Researcher: The starting design is a 70-residue minibinder against 5-formyltetrahydrofolate cyclo-ligase from Bacteroidales.

Target: MDKKEIKKTIRKEIAHLKKNHTMEWQEKMSALILSKLEETDQFRNARSIAIYHAIPGEVQTESFINKWHKAKQLYLPVIENDFLKLQPYHGPDNLKAGVFGILEPASNHPVDVSDISLIIVPGVAFDKNRNRMGRGKGYYDKLLKHSQACKIGICYEFQLIDEVPSESFDVPMDVVITESKVI

Starting design: GLRAQLNAIMEAMKDALKKNYGDDYEGYLSPGYMAELTARFNALKTEAEKRAYVQREGYKLGMMRRTLPR

Backbone model:
Amino acid sequence: MDKKEIKKTIRKEIAHLKKNHTMEWQEKMSALILSKLEETDQFRNARSIAIYHAIPGEVQTESFINKWHKAKQLYLPVIENDFLKLQPYHGPDNLKAGVFGILEPASNHPVDVSDISLIIVPGVAFDKNRNRMGRGKGYYDKLLKHSQACKIGICYEFQLIDEVPSESFDVPMDVVITESKVI
Amino acid sequence: GLRAQLNAIMEAMKDALKKNYGDDYEGYLSPGYMAELTARFNALKTEAEKRAYVQREGYKLGMMRRTLPR
């Protein structure tokens, strides 16, 4: 079975496992994961941090971003012309009127990725050698390849698998954190 | 109203999630994710709480649109 088919199988297995983990469970485990992140020297010493704004199904980062944006210089990855660019986050009051009659985030200018000392990375799966498997879109792969920042992957324990099918050009994480492990 | 705004936000979230995860996107979420959002809205006691909730979900949608697919 080639690596493309193995990755497809892993994605289905991870999706199946998520059916056993309620929103409440994910919220609780996300708090534990991010608490472990806060205790790392990598986080404590970082001045500038790229962190994703979680979508449903990922380790939830909204509360963490709101907690830390005044103490750290936070940047949110956004899609621009097939690349993730880093946008400064200035807090929840940088808003504009949106199409649903509600406020939406205002745009900020992206910065060069070389200014970032730490990147917090999502993924579909990670392994004990800190290899990462994403959705196959390549956005994080490009960001990670061009950055000298420390790279910390965060995931739920069930997303930590025996072996991620990886190539020599894939970028491993420097640390992976789950609700029960720091590896 | 606020309920209708929440429903519109949730439909747009489904569209964004389909672009990221494909037609089987629900398997990548917690079980009953959209129903849970509605249940949490209905459990709020004041108009101010409901408005803040809808604003927060709309903010999440805005961020999803800027960061998906990934």
């Amino acid at each position: 079975m080639d690596k493309k088919e193995i990755k497809k199988t892993i994605r289905k297995e991870i999706a199946h496992l998520k059916k056993n983990h309620t929103m409440e469970w994910q919220e609780k485990m996300s708090a534990l994961i991010l608490s472990k992140l806060e205790e790392t020297d990598q986080f404590r010493n970082a001045r500038s941090i790229a962190i994703y704004h979680a979508i449903p199904g990922e380790v939830q980062t909204e509360s963490f971003i709101n907690k830390w944006h005044k103490a750290k210089q936070l940047y949110l990855p956004v899609i621009e012309n097939d690349f993730l660019k880093l946008q400064p986050y200035h807090g929840p009051d940088n808003l504009k009127a949106g199409v649903f009659g509600i406020l939406e985030p205002a745009s900020n200018h992206p910065v060069d990725v070389s200014d970032i000392s730490l990147i917090i990375v999502p993924g579909v799966a990670f392994d004990k050698n800190r290899n990462r498997m994403g959705r196959g879109k390549g956005y994080y792969d490009k960001l990670l390849k061009h950055s000298q920042a420390c790279k910390i992957g965060i995931c739920y324990e069930f997303q930590l698998i025996d072996e991620v099918p990886s190539e020599s050009f894939d970028v491993p994480m420097d640390v992976v954190i789950t609700e029960s492990k720091v590896i | 109203g606020l309920r209708a705004q929440l429903n519109a936000i949730m439909e747009a979230m489904k569209d964004a999630l389909k672009k990221n995860y494909g037609d089987d996107y629900e398997g990548y979420l917690s079980p009953g994710y959209m129903a849970e959002l509605t249940a949490r809205f209905n459990a709020l006691k004041t108009e101010a709480e409901k408005r803040a909730y809808v604003q927060r979900e709309g903010y999440k949608l805005g961020m999803m649109r800027r960061t998906l697919p990934r």

How does it sit?

Modeller: All structures and binding outcomes here are computed, not measured. The binder's first helix lies against target Phe100 and Ile102, its second against target Met23, and its third along target His53, Val78 and Pro105. At the tail, binder Arg70 forms a salt bridge with target Glu58.

Researcher: What do A12M, L17K, R40V and R70A do in the first trial?

Modeller: Predicted binding is much weaker. Binder Met12 still meets target Phe100, but Lys17 leaves target Pro56, and the two arginines' salt bridges to target Glu27 and Glu58 vanish. Losing those charge pairs probably hurts, though the pose also shifts and no swap is isolated.

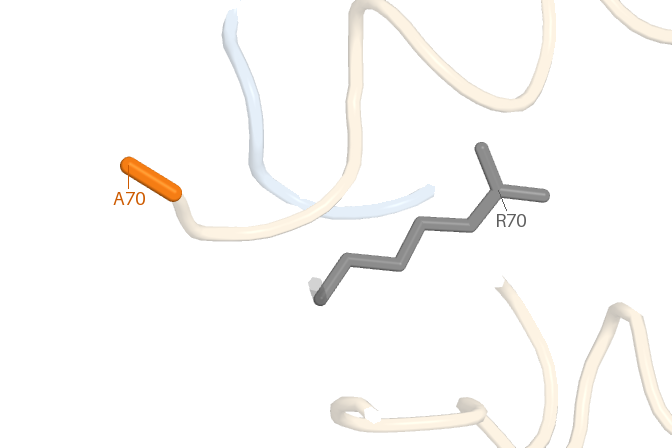
R70A, with the old binder overlaid on the new pose and no target residue near enough to draw; close-ups show old side chains gray, new ones orange and target residues blue. In every panel, a dashed line is a polar contact in that particular model; the text follows the consensus of the predictions, so the two can differ.

Researcher: And M34Q, on the starting design?

Modeller: Predicted affinity rises, making this the running best. Neither side chain at this second-helix position holds a target contact, so the contacts offer no direct explanation. Elsewhere, binder Asp24 and Glu26 gain salt bridges to target Arg135 and Lys19.

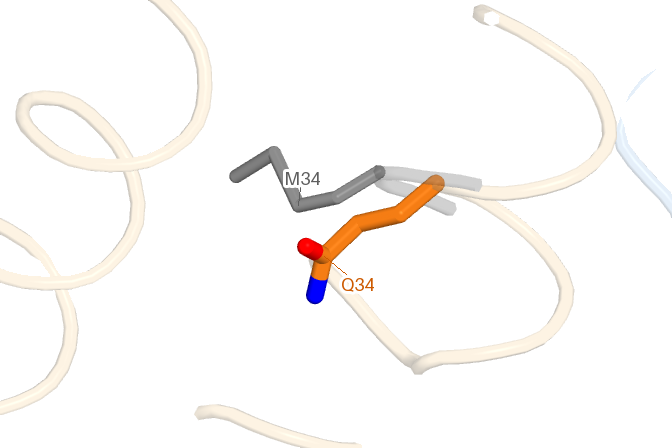
M34Q, with no target residue near enough to draw.

Researcher: With Gln34 carried forward, what about Q5I, D24Q, T67V and L68M?

Modeller: That set underperforms badly in silico. Binder Ile5 settles against target Phe100 and Ile102, but neutral Gln24 trades the salt bridge with target Arg135 for a hydrogen bond to its backbone. Binder positions 67 and 68 let go of target Val78 and Ile55. These losses may outweigh the added hydrophobic contact.

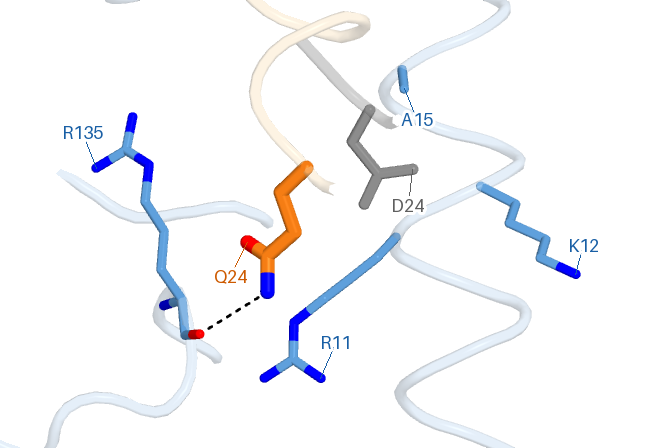
D24Q, with target Arg11, Lys12, Ala15 and Arg135.

Researcher: How do E26K, E36D, L68M and P69A fare?

Modeller: Predicted affinity falls sharply. Reversing the charge at binder loop position 26 removes the salt bridge to target Lys19. The shorter Asp36 hardly reaches target Met23, and Ala69 loses proline's contacts with target Lys137 and Tyr139, while Met68 keeps target Ile55. Any of the losses could contribute.

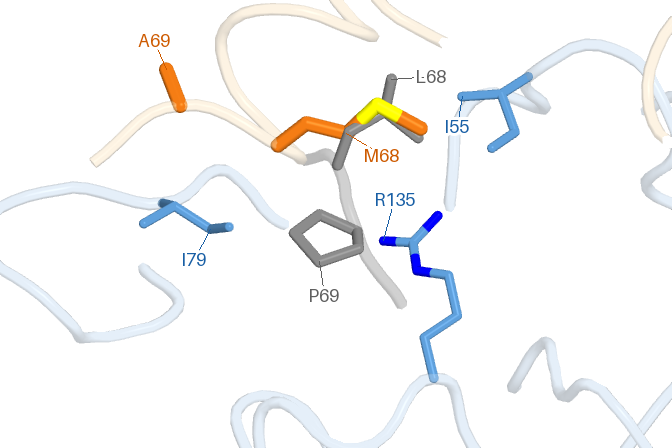
P69A and L68M, with the old binder overlaid on the new pose, beside target Ile55, Ile79 and Arg135.

Researcher: What about S30K, Y33F, R56D and R70A?

Modeller: The predicted effect is strongly negative. Binder Lys30 gains hydrogen bonds to the target backbone at Lys18 and His21. However, binder Asp56 puts a negative charge beside target Glu62, where arginine made a salt bridge, and Ala70 gives up target Glu58 and Tyr140. Poorer charge matching is a plausible cause.

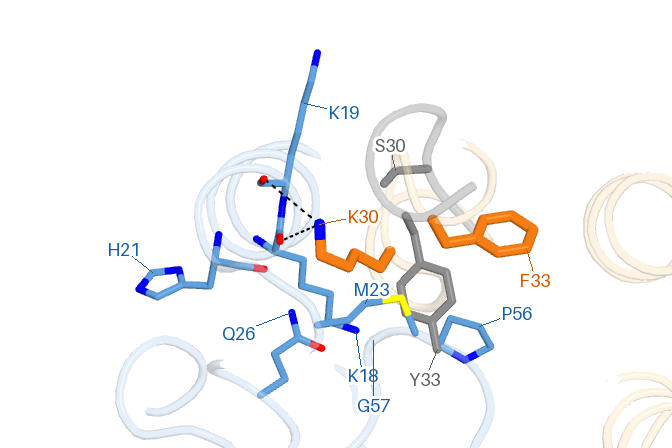
S30K and Y33F, with the old binder overlaid on the new pose, near target Lys18, His21, Met23 and Pro56.

Researcher: And E26F alone?

Modeller: Predicted binding is far weaker. Glutamate paired with target Lys19, whereas phenylalanine finds no lasting partner, and nearby binder Tyr28 loses target Ile55. This single swap suggests that the charge pair helps position the loop.

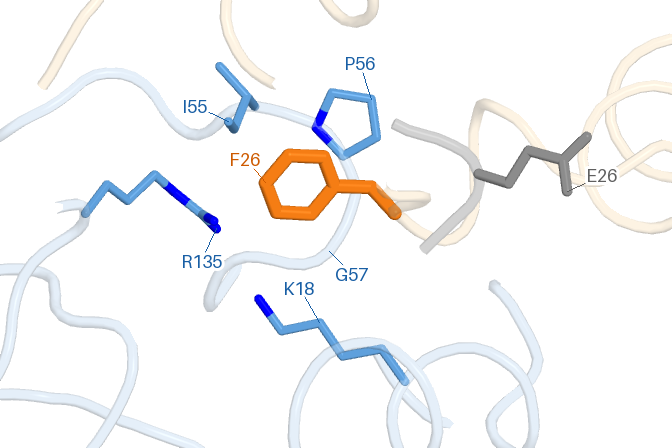
E26F, with the old binder overlaid on the new pose, alongside target Lys18, Ile55, Pro56 and Arg135.

Researcher: What happens with E11Q, Y25W, M64A and T67S?

Modeller: This design outperforms the running best in silico and replaces it. In the binder's third helix, position 64 moves from target Ile55 to His53, and position 67 from target Val78 to Pro77. Smaller side chains may seat the helix better. Binder positions 11 and 25 have no lasting target contact before or after, but their contribution cannot be excluded.

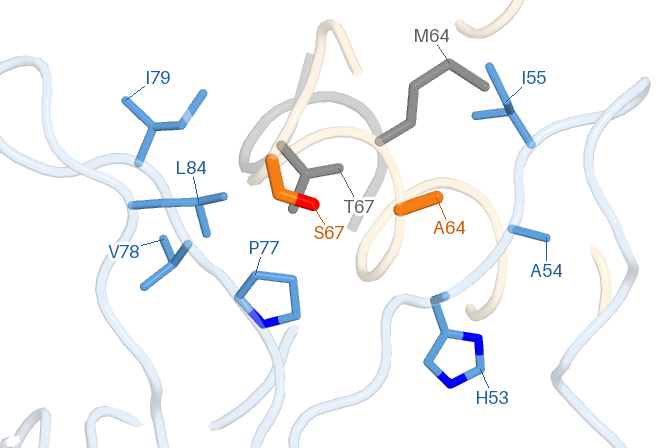
T67S and M64A, with target His53, Ile55, Pro77 and Val78.

Researcher: Keeping those four swaps, what does G58L do?

Modeller: Predicted affinity is essentially unchanged. In the third helix, leucine rests against target Ile102, which glycine only grazed, but binder Ala8 loses target Phe100. The two changes may cancel, and the swap is not kept.

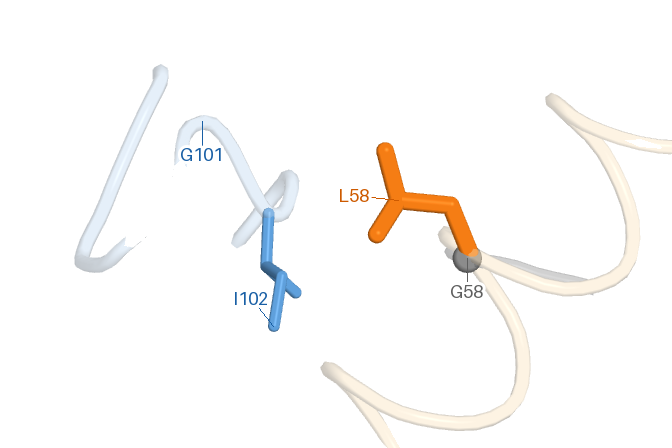
G58L, with target Gly101 and Ile102.

Researcher: How about E36Y, G62K, R66I and R70Y?

Modeller: Predicted affinity falls steeply. Binder Tyr36 gains a hydrogen bond to target Glu27, but Ile66 loses those to target Gln87 and the Ile79 backbone. Binder Tyr70 keeps none of arginine's network around target Glu58, and the pose shifts. The arginines may anchor this end of the binder.

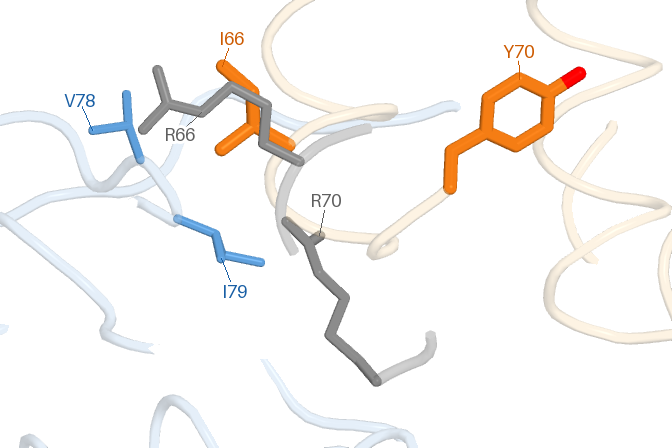
R70Y and R66I, with the old binder overlaid on the new pose, beside target Val78 and Ile79.

Researcher: And the trial with Y33F, K60R, R65M and S67T?

Modeller: It underperforms the running best in silico. Binder Phe33 keeps target Met23 and Pro56, Arg60 gains a salt bridge to target Glu62, and Thr67 adds target Val78. Against that, binder Met65 loses the salt bridge to target Glu104, and binder Glu57 comes close to the like-charged target Glu62. Those costs may exceed the gains.

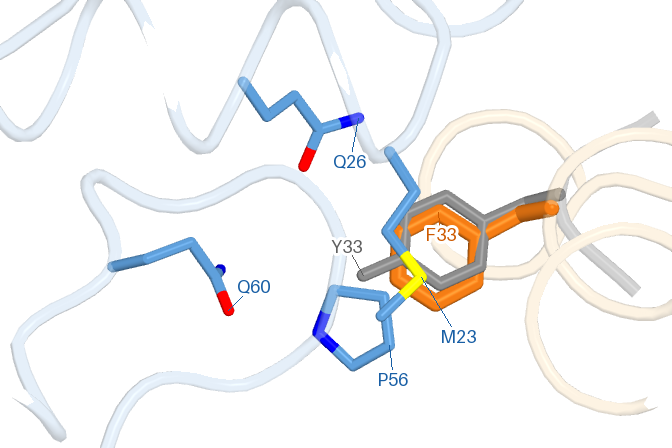
Y33F, with target Met23, Gln26, Pro56 and Gln60.

Researcher: What comes of K60Y, M63L, L68A and R70Q?

Modeller: Predicted binding is much weaker. Binder Leu63 lacks methionine's contacts with target Leu76 and Tyr89, and Ala68 leaves target Ile55 for Ile79 and Tyr139. Binder Gln70 retains only target Pro122. Glutamine is polar but cannot form a salt bridge with target Glu58, which may explain part of the drop.

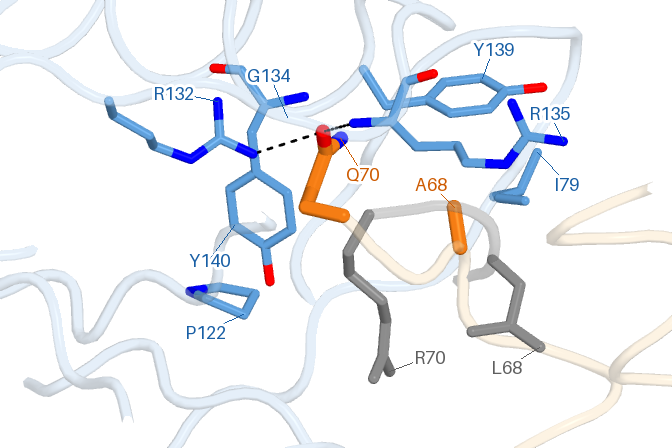
R70Q and L68A, with target Ile79, Pro122, Tyr139 and Tyr140.

Researcher: What does G27D do by itself?

Modeller: The predicted effect is negative. Aspartate meets target Ala15 and Lys19, which glycine only brushed, but makes no salt bridge, while binder Asp24 loses its own to target Arg135. Glycine's backbone freedom may suit this loop.

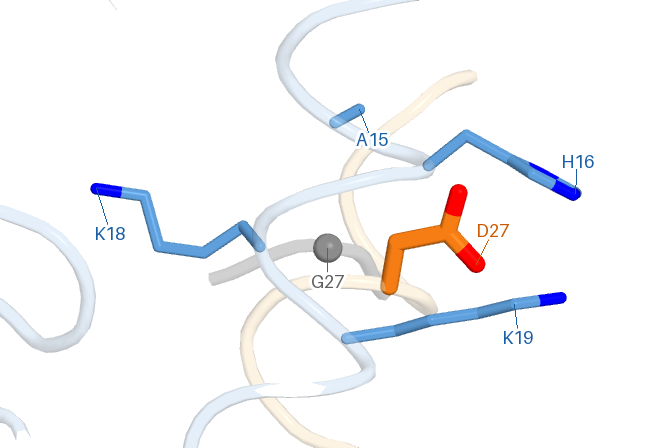
G27D, with target Ala15, His16, Lys18 and Lys19.

Researcher: And D24A, A64M, S67N and P69R?

Modeller: Predicted affinity falls. Binder Ala24 cannot pair with target Arg135, while Met64 and Asn67 move off target His53 and Pro77 to other partners. Binder Arg69 loses proline's fit against target Arg135, Lys137 and Tyr139. A positive side chain probably suits that basic patch poorly, though its effect is not isolated.

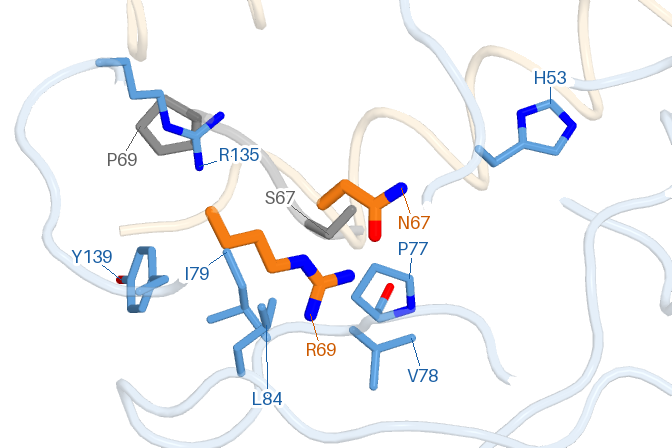
S67N and P69R, with target Pro77, Ile79, Arg135 and Tyr139.

Researcher: What about P69D?

Modeller: The predicted effect is neutral, so proline stays. Aspartate gains a salt bridge to target Lys137 and a hydrogen bond to target Tyr139, perhaps offset by binder Tyr21 and Asp24 losing their polar links to target Arg135.

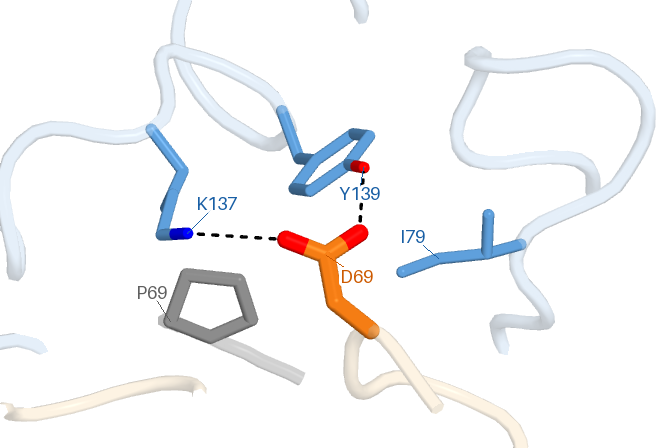
P69D, with the old binder overlaid on the new pose, beside target Ile79, Lys137 and Tyr139.

Researcher: And N20D?

Modeller: Predicted binding is about the same, and the running best stands. At this first-helix position, both side chains only skim target Arg135, so the added charge apparently finds little use.

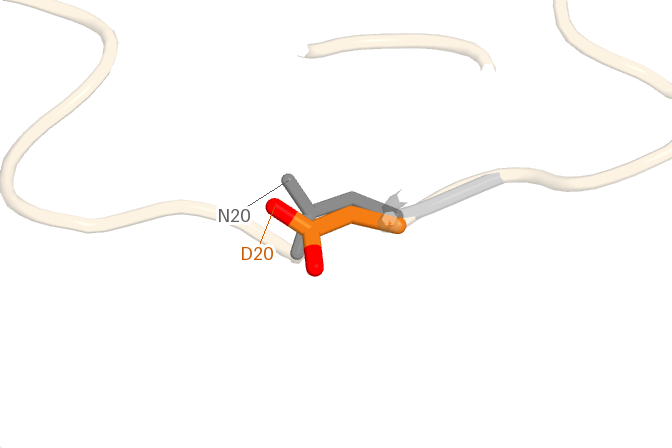
N20D, with no target residue near enough to draw.

Researcher: Which design is best overall?

Modeller: The one carrying E11Q, Y25W, M34Q, M64A and T67S, with a confidently modelled interface and far stronger predicted binding than the start.

Final design: GLRAQLNAIMQAMKDALKKNYGDDWEGYLSPGYQAELTARFNALKTEAEKRAYVQREGYKLGMARRSLPR

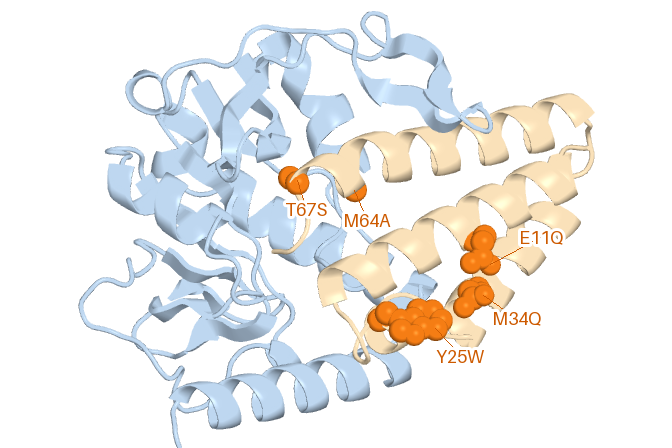
The whole final complex, with the target pale blue, the binder pale orange and side chains that differ from the start as orange spheres.

Researcher: What does this target want from a binder?

Modeller: The predictions favor matched charges around a nonpolar core. In the binder's loop, that means Glu26 facing target Lys19 and glycine at 27, both supported by single swaps. Binder Asp24 pairs with target Arg135, though that bridge can be lost without a net penalty. Binder arginines at 40, 56, 65 and 70 meet target Glu27, Glu62, Glu104 and Glu58, respectively. Every trial replacing Arg70 or Leu68 has much weaker predicted binding, although always alongside other swaps.

For packing, the favored binder places Tyr21, Tyr28 and Leu68 on target Ile55, Tyr33 on target Met23 and Pro56, and Met63 against target Leu76 and Tyr89, with Arg66 bonded along the target strand at Ile79. It has small residues at 64 and 67, favored only as part of a set, and Gln34, which seems to help indirectly. Position 69 accepts proline or aspartate.

The predictions argue against stripping the arginines, putting like charges together or placing phenylalanine at 26. Extra contacts alone do not reliably raise predicted affinity.